Biochemist: What surface of the target does the binder cover?

Structural biologist: A largely hydrophobic patch on a bacterial cell wall-associated hydrolase, formed by a helix near the C-terminus, the strand leading into it and neighbouring loops. The binder is a helical minibinder of 85 residues. All the structures and effects on binding we discuss are computed, and none is measured.

Biochemist: The target sequence is: MAELDRRLTPARPDLAASSLKGVVDASRFVEGEVRRVFADVAPLRRAPRPDAMLDTEALYGETVTAFEDDMEGWSWVQLGRDGYVGYMPTIAIGPLGPAPTHRVSAPRTFLFPGLDIKLPPVATLVTGALLHVRDVRGKFAVTDRGAVPARHILPLDAAEPDFVTVAAGLLGTPYLWGGCSSLGIDCSGLVQTSLGIAGISAPRDSDMQEAALGASIDLSGPFRRGDLLFWPGHVGIVEDAVTLLHANAFHMAVAREPLGPALLRIAEAAGPLRTVRRLENGVG

The starting binder, our first template, is: MDEEEKWEELREYIIVLKVMIAELKNKRKKNGKSKDEYMDILIERAETLLELIEEAIDKGNTSNFDVYKFRFEKFVKEFLELEEE

Structure prediction before any mutation:
């Protein structure tokens, strides 16, 4: 019998999702309410405090299921993207509204209050953010909350780039523990975000990715573009047979480096290479 | 160092050697003649070491572990010196 993963199980001693009735013990069970993220990037924290550890993030336009809003401005939620459970500022989320039609494909863009680049933006949107586009007027795509340059977005059904190309587009993004965006990202966040933009669902943390993504291949290689290399607590992307692309704390950024020297450095810091996972035709 | 630790290190050496040999072969295509000769020597030494380690694992024999470790560490040092260009 598989144990429930606490990171993905919306259950507390006092409150749990109604879908867990009969599975977990809790004082109350609630259905929750599906809401949409309207912050530029919404933190998901381990506790309902601004200084609590950042576990992950949700991007503008993503959904959450909210189970409780507290008196201090925090909502206890489960992310629609990957099922991660935690605390998010209540002001970051709002009514569900219509389903998205487009994704931000540029590294970053702005949401303008009208069809004029001279107006001060009302939001900064990062790659992977989701939008419901109602209309296209000239160079702008119009949403309920503002207009975005049409050149910076793609329809959700557009041809997907390979995820390694997406990840390379994030080179230089600062390292942020728990980060999932072009403003700051961690090792498994780079994998999840780049796969997601390429149309492949991935779980949030490197241990989950190691268990779920692709098929195991021999640790001795040869490695090819798109292979995922897993160490204890770390993941990187093979860009080509001799190049590692990853977000890491040594460079404090998304970086590209020769794979051989990186294998030595990472093994000393984290332990030996543990698993290599190969995706087939971009499946997750 | 116990036997299990030696086996784990030898397996890691194999992975690193294969990747670094591929890297040197790629660099060889781009460099001048005198650098190519040095790289050919490094590649040959690394390939020989790789074969010796693979044979040692296949035969279950770690008696030469210290020699393999010394040669591996020397090769890594020489490889990193080329990367600094």
């Amino acid at each position: 019998m598989a144990e429930l993963d606490r990171r993905l199980t919306p259950a507390r001693p006092d409150l749990a999702a109604s879908s867990l009735k009969g599975v977990v013990d809790a004082s109350r069970f609630v259905e929750g309410e599906v809401r949409r993220v309207f912050a530029d990037v919404a933190p998901l924290r381990r506790a309902p405090r601004p200084d609590a550890m950042l576990d992950t993030e949700a991007l503008y336009g993503e959904t959450v299921t909210a189970f409780e809003d507290d008196m201090e401005g925090w909502s206890w939620v489960q992310l629609g993207r990957d099922g991660y459970v935690g605390y998010m500022p209540t002001i970051a989320i709002g009514p569900l509204g219509p389903a998205p039609t487009h994704r931000v494909s540029a590294p970053r863009t702005f949401l303008f209050p009208g069809l004029d680049i001279k107006l001060p933006p009302v939001a900064t949107l990062v790659t992977g953010a989701l939008l419901h586009v109602r209309d296209v007027r000239g160079k702008f795509a119009v949403t309920d909350r503002g207009a975005v340059p049409a050149r910076h977005i793609l329809p959700l059904d557009a041809a997907e780039p390979d995820f390694v190309t997406v990840a390379a587009g994030l080179l230089g993004t600062p390292y942020l523990w728990g980060g999932c965006s072009s403003l700051g990202i961690d090792c498994s966040g780079l994998v999840q975000t780049s796969l997601g933009i390429a149309g492949i669902s991935a779980p949030r943390d490197s241990d989950m990715q190691e268990a779920a993504l692709g098929a195991s291949i021999d640790l001795s290689g040869p490695f090819r573009r798109g292979d995922l290399l897993f160490w204890p607590g770390h993941v990187g992307i093979v860009e080509d047979a001799v190049t590692l692309l990853h977000a890491n704390a040594f460079h404090m950024a998304v970086a590209r480096e020769p794979l051989g020297p990186a294998l030595l450095r990472i093994a000393e810091a984290a332990g030996p290479l543990r698993t290599v996972r190969r995706l087939e035709n971009g499946v997750g | 160092m116990d036997e299990e630790e030696k086996w784990e290190e030898l397996r890691e050496y194999i992975i690193v050697l294969k990747v670094m040999i591929a890297e040197l072969k790629n660099k060889r295509k781009k460099n001048g003649k005198s650098k190519d000769e040095y790289m050919d020597i490094l590649i040959e030494r690394a390939e020989t070491l790789l074969e010796l380690i693979e044979e040692a694992i296949d035969k279950g024999n770690t008696s030469n572990f210290d020699v393999y470790k010394f040669r591996f560490e020397k090769f890594v040092k020489e490889f990193l010196e080329l990367e600094e260009e």

Each round alters the template, meaning the best design so far. What happens with binder Met20 to His?

Structural biologist: It is predicted to weaken binding. Met20, in the binder's first helix, rests against Gly260 and Pro261 of the target helix, while the histidine variant has no reliable placement. A flexible, nonpolar chain probably fits that spot better than a polar ring.

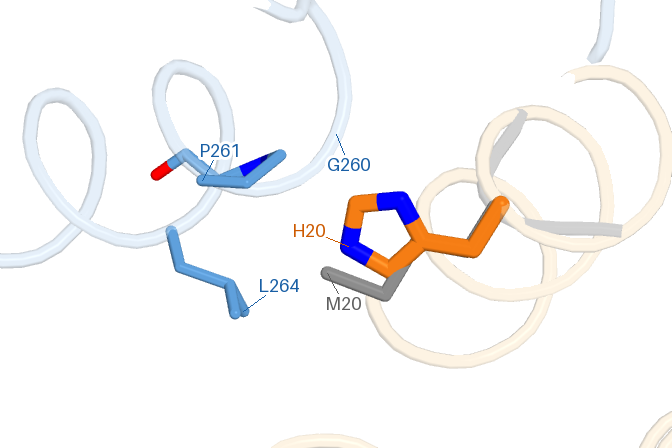
Binder Met20 to His, overlaid on the earlier pose, with the old side chain gray, the new one orange and target Gly260, Pro261 and Leu264 blue. Each close-up shows one of several predicted models, with close polar atoms joined by dashes; a bond that most other predictions lack is treated as absent in the text.

Biochemist: And Phe79 to Leu, in the binder's third helix?

Structural biologist: The complex is predicted to be less stable. Phe79 lies against target Pro261, and with leucine the binding mode becomes uncertain. Aromatic rings pack well on proline, so being hydrophobic may not be enough here.

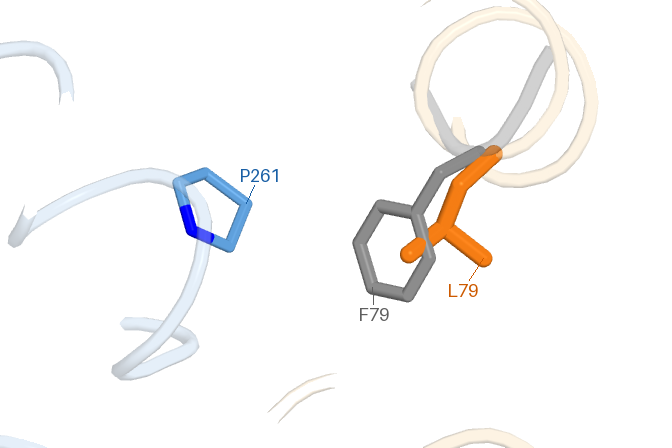
Binder Phe79 to Leu, beside target Pro261.

Biochemist: What about Ile15 to Phe with Ala22 to Phe, both in the first helix?

Structural biologist: Together they are predicted to weaken binding. Binder Ile15 contacts target Leu219, Ser220 and Phe223, while binder Ala22 just grazes target Val242. The variant cannot be placed with confidence. Two large rings might crowd these loops, but I cannot separate their effects.

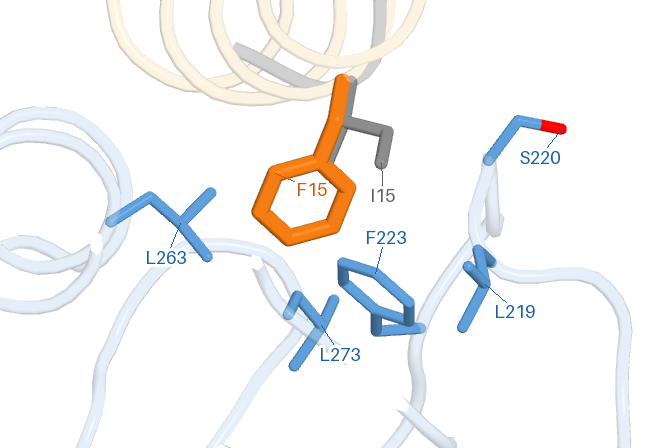
Binder Ile15 to Phe, overlaid on the earlier pose, with target Leu219, Ser220, Phe223, Leu263 and Leu273.

Biochemist: How does binder Phe72 to Leu fare?

Structural biologist: That substitution is predicted to destabilize the complex. Phe72 reaches from the third helix to target Leu264, and no dependable arrangement emerges for the variant. Leucine is still greasy, but may be too short to cover the same surface.

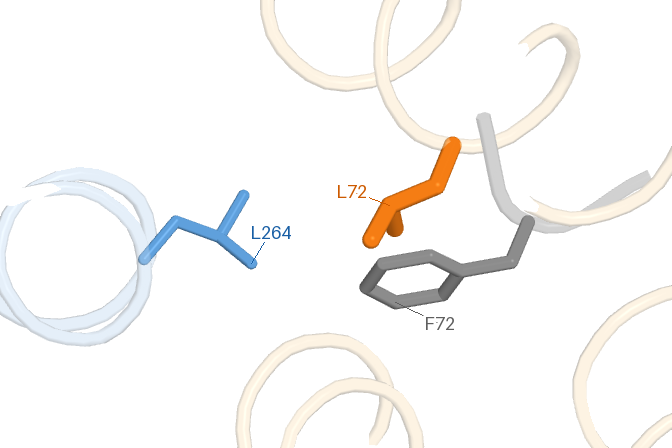
Binder Phe72 to Leu, beside target Leu264.

Biochemist: And Asn64 to Glu, in a binder loop?

Structural biologist: It is predicted to strengthen binding, so Glu64 enters the template. Neither side chain makes a lasting contact with the target, so the contacts do not explain the gain.

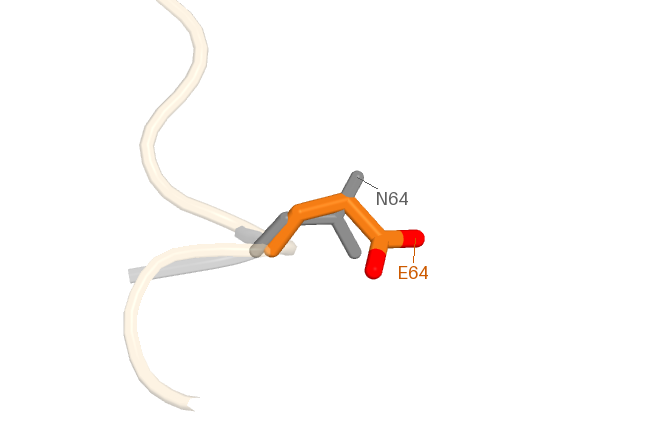
Binder Asn64 to Glu, with no target residue near enough to draw.

Biochemist: On that template, what does Phe72 to Asp do?

Structural biologist: The prediction is much weaker binding. The binder loses its ring against target Leu264, and its position is no longer well defined. Aspartate is short and charged, and costly to strip of water beside a leucine. Both replacements tried here suggest a need for nonpolar bulk.

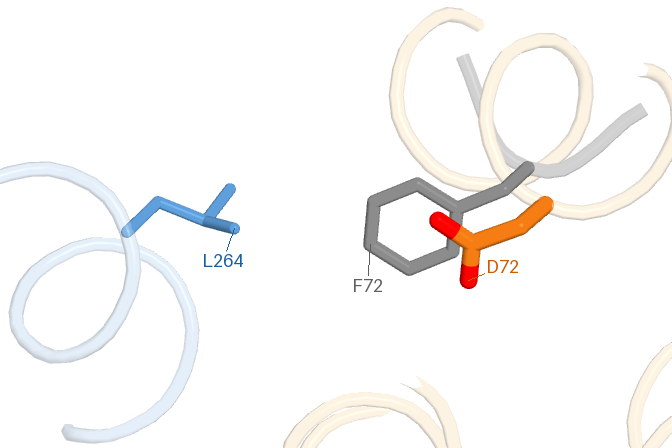
Binder Phe72 to Asp, beside target Leu264.

Biochemist: The next round pairs Phe79 to Asn with Leu80 to Ile. What follows?

Structural biologist: The pair is predicted to destabilize the complex. Both original binder residues touch target Pro261, and the variant gives no trustworthy contacts to compare. Losing the ring would fit the earlier leucine result at position 79, although isoleucine, which branches close to the backbone, could also contribute.

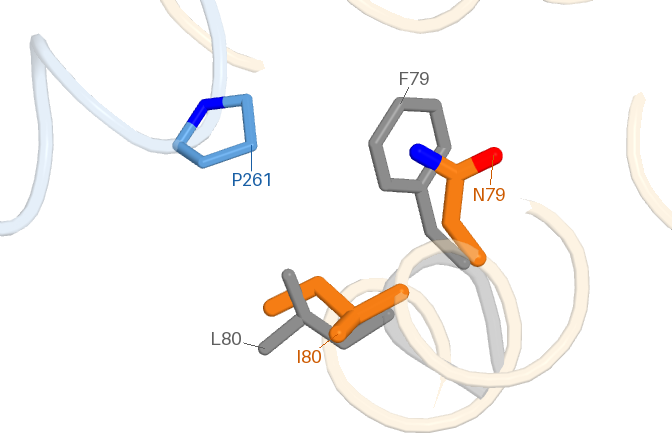
Binder Phe79 to Asn and Leu80 to Ile, with target Pro261.

Biochemist: What about Ile15 to Phe with Val19 to Ser?

Structural biologist: This is predicted to weaken binding greatly. In this template, binder Ile15 touches target Leu219, and binder Val19 nestles among target Phe223, Leu259, Gly260 and Leu263. The variant finds no convincing fit. A small, polar serine would probably fill that hydrophobic site poorly, but Phe15 has now appeared in two unfavorable pairs and may share the blame.

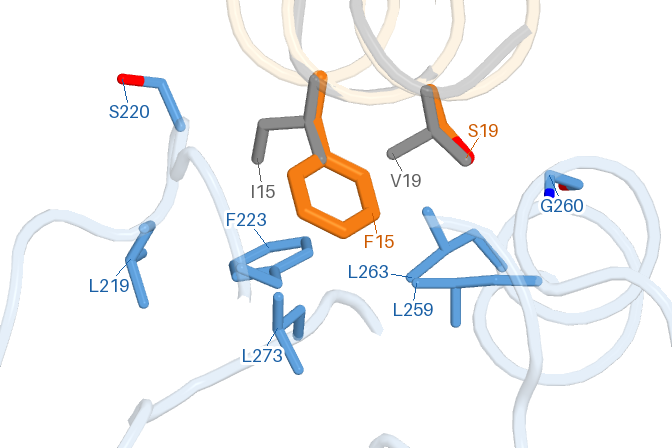
Binder Val19 to Ser and Ile15 to Phe, overlaid on the earlier pose, with target residues including Leu219, Phe223, Leu259 and Leu263.

Biochemist: And Glu12 to Phe with Glu55 to Lys?

Structural biologist: They are predicted to strengthen binding greatly, and both join the template. Glu12, in the binder's first helix, only brushes target Leu263, Leu264 and Ala267, whereas Phe12 settles against them. Replacing a charge with a ring plausibly extends the hydrophobic interface. Position 55, in the binder's second helix, has no persistent target contact before or after. That makes Phe12 the likelier cause, though neither substitution is tested alone.

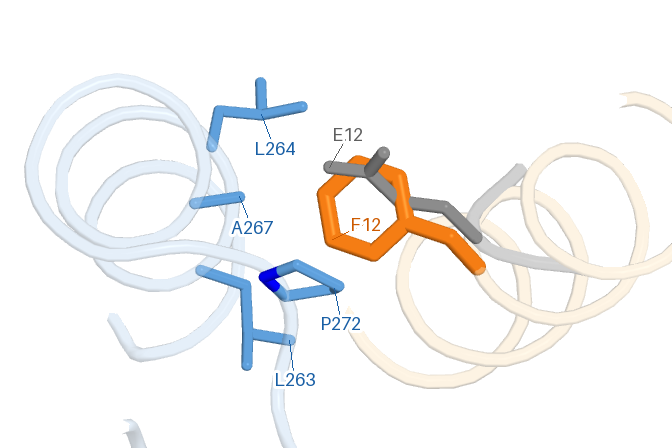
Binder Glu12 to Phe, with target Leu263, Leu264, Ala267 and Pro272.

Biochemist: What comes of Val76 to Ala with Phe79 to Tyr, in the third helix?

Structural biologist: Predicted binding is about the same, and the template stays. Binder Val76 presses on target Leu264, which alanine scarcely reaches, while tyrosine keeps the contact with target Pro261. This fits a preference for a ring at 79 and some tolerance at 76, although opposing effects could cancel.

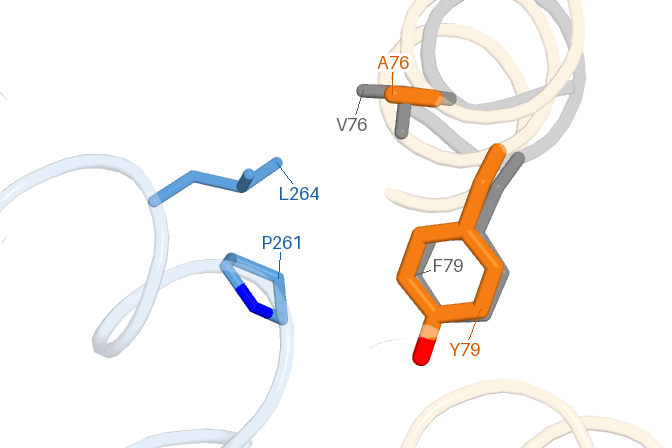
Binder Phe79 to Tyr and Val76 to Ala, with target Pro261 and Leu264.

Biochemist: And binder Arg11 to Gln?

Structural biologist: It leaves the predicted stability of the complex essentially unchanged and is not kept. Although next to Phe12 in the first helix, neither residue consistently touches the target. Successive side chains in a helix point about a hundred degrees apart, so neighbours can have very different roles.

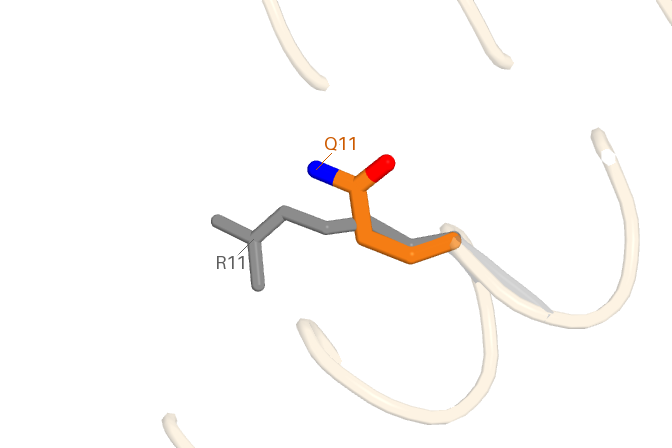
Binder Arg11 to Gln, with no target residue near enough to draw.

Biochemist: How about Met20 to Gln with Val76 to Phe?

Structural biologist: A large destabilization of the complex is predicted. Binder Met20 here contacts target Gly260, Pro261 and Leu264, and binder Val76 meets that same leucine. Where the variant sits is unclear. Glutamine, like histidine earlier, brings polarity to a nonpolar spot, and phenylalanine may be too bulky at 76. Either or both could be responsible.

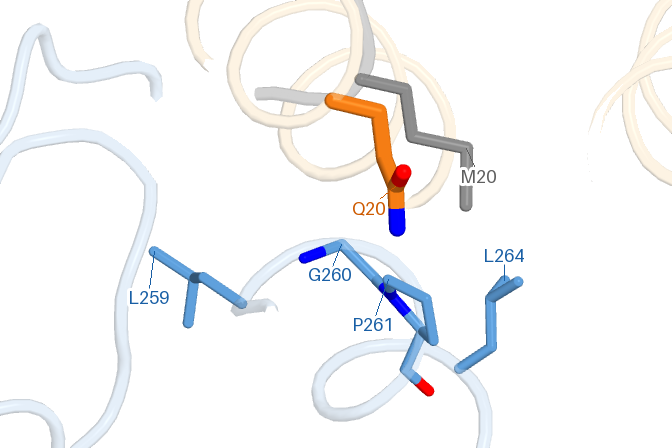
Binder Met20 to Gln, overlaid on the earlier pose, with target Leu259, Gly260, Pro261 and Leu264.

Biochemist: What happens with Ile15 to Thr and Glu23 to His, in the first helix?

Structural biologist: The pair is predicted to stabilize the complex, and both carry forward. Binder Ile15 lies against target Leu219, Ser220, Phe223 and Leu273. Threonine keeps the Ser220 and Phe223 contacts, loses Leu273 and forms a hydrogen bond to the Leu219 backbone. Its branched shape and hydroxyl seem suited to a loop offering both nonpolar surface and accessible backbone.

Binder Glu23 touches target Val242 and hydrogen-bonds to the backbone of Leu259 and Gly260. Histidine gives up those bonds, keeps Val242 and adds target Pro258. Each substitution trades contacts, so neither can be credited alone.

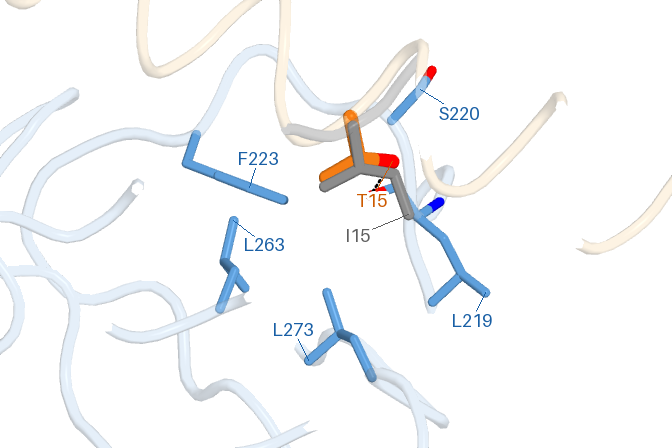
Binder Ile15 to Thr, with target Leu219, Ser220, Phe223, Leu263 and Leu273.

Biochemist: And Arg11 to Gln together with Glu37 to Arg?

Structural biologist: No appreciable change in binding is predicted, so neither is adopted. Binder positions 11 and 37, in the first and second helices, lack sustained target contacts before and after, which may be why changing their charges matters little.

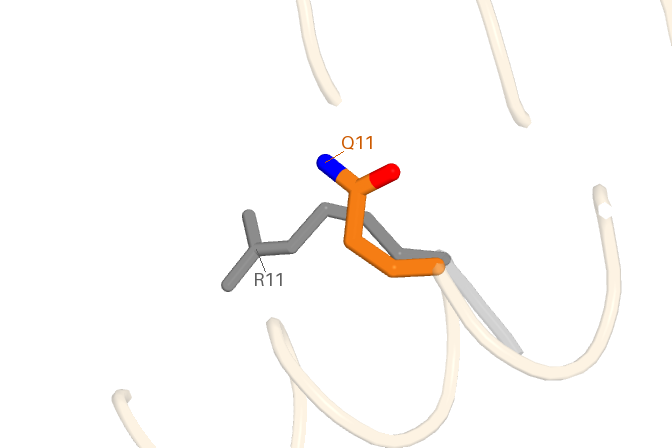
Binder Arg11 to Gln, with no target residue within drawing range.

Biochemist: Which design comes out best overall?

Structural biologist: The one carrying Glu12 to Phe, Ile15 to Thr, Glu23 to His, Glu55 to Lys and Asn64 to Glu. It is predicted to bind far more strongly than the starting design, with a confidently modelled interface.

Its sequence is: MDEEEKWEELRFYITVLKVMIAHLKNKRKKNGKSKDEYMDILIERAETLLELIEKAIDKGNTSEFDVYKFRFEKFVKEFLELEEE

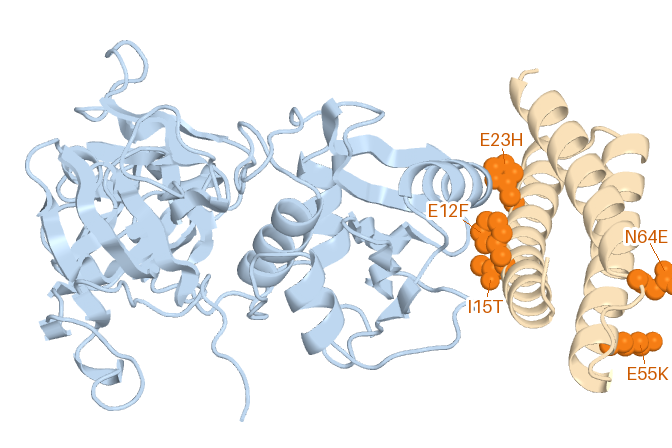
The whole final complex, with the target pale blue, the binder pale orange and side chains that differ from the start as orange spheres.

Biochemist: So what does this target want from a binder?

Structural biologist: The predictions favor hydrophobic coverage of the target helix from Leu259 to Ala267. The binder's first helix supplies a ring at Phe12, compact nonpolar side chains at Val16 and Val19, and a flexible one at Met20. Its third helix sets Phe72 and Val76 against target Leu264, and Phe79 and Leu80 against target Pro261. Aromatic rings appear preferable at 72 and 79, and a small side chain seems sufficient at 76.

At the edges, the predictions favor binder Thr15 and His23 as a pair, one bonding to the target's loop backbone and the other meeting target Val242 and Pro258. They argue against shrinking the rings, putting aspartate at 72 or making position 20 polar. Less certainly, because the evidence comes from paired substitutions, they discourage serine at 19 and bulky rings at 15, 22 or 76.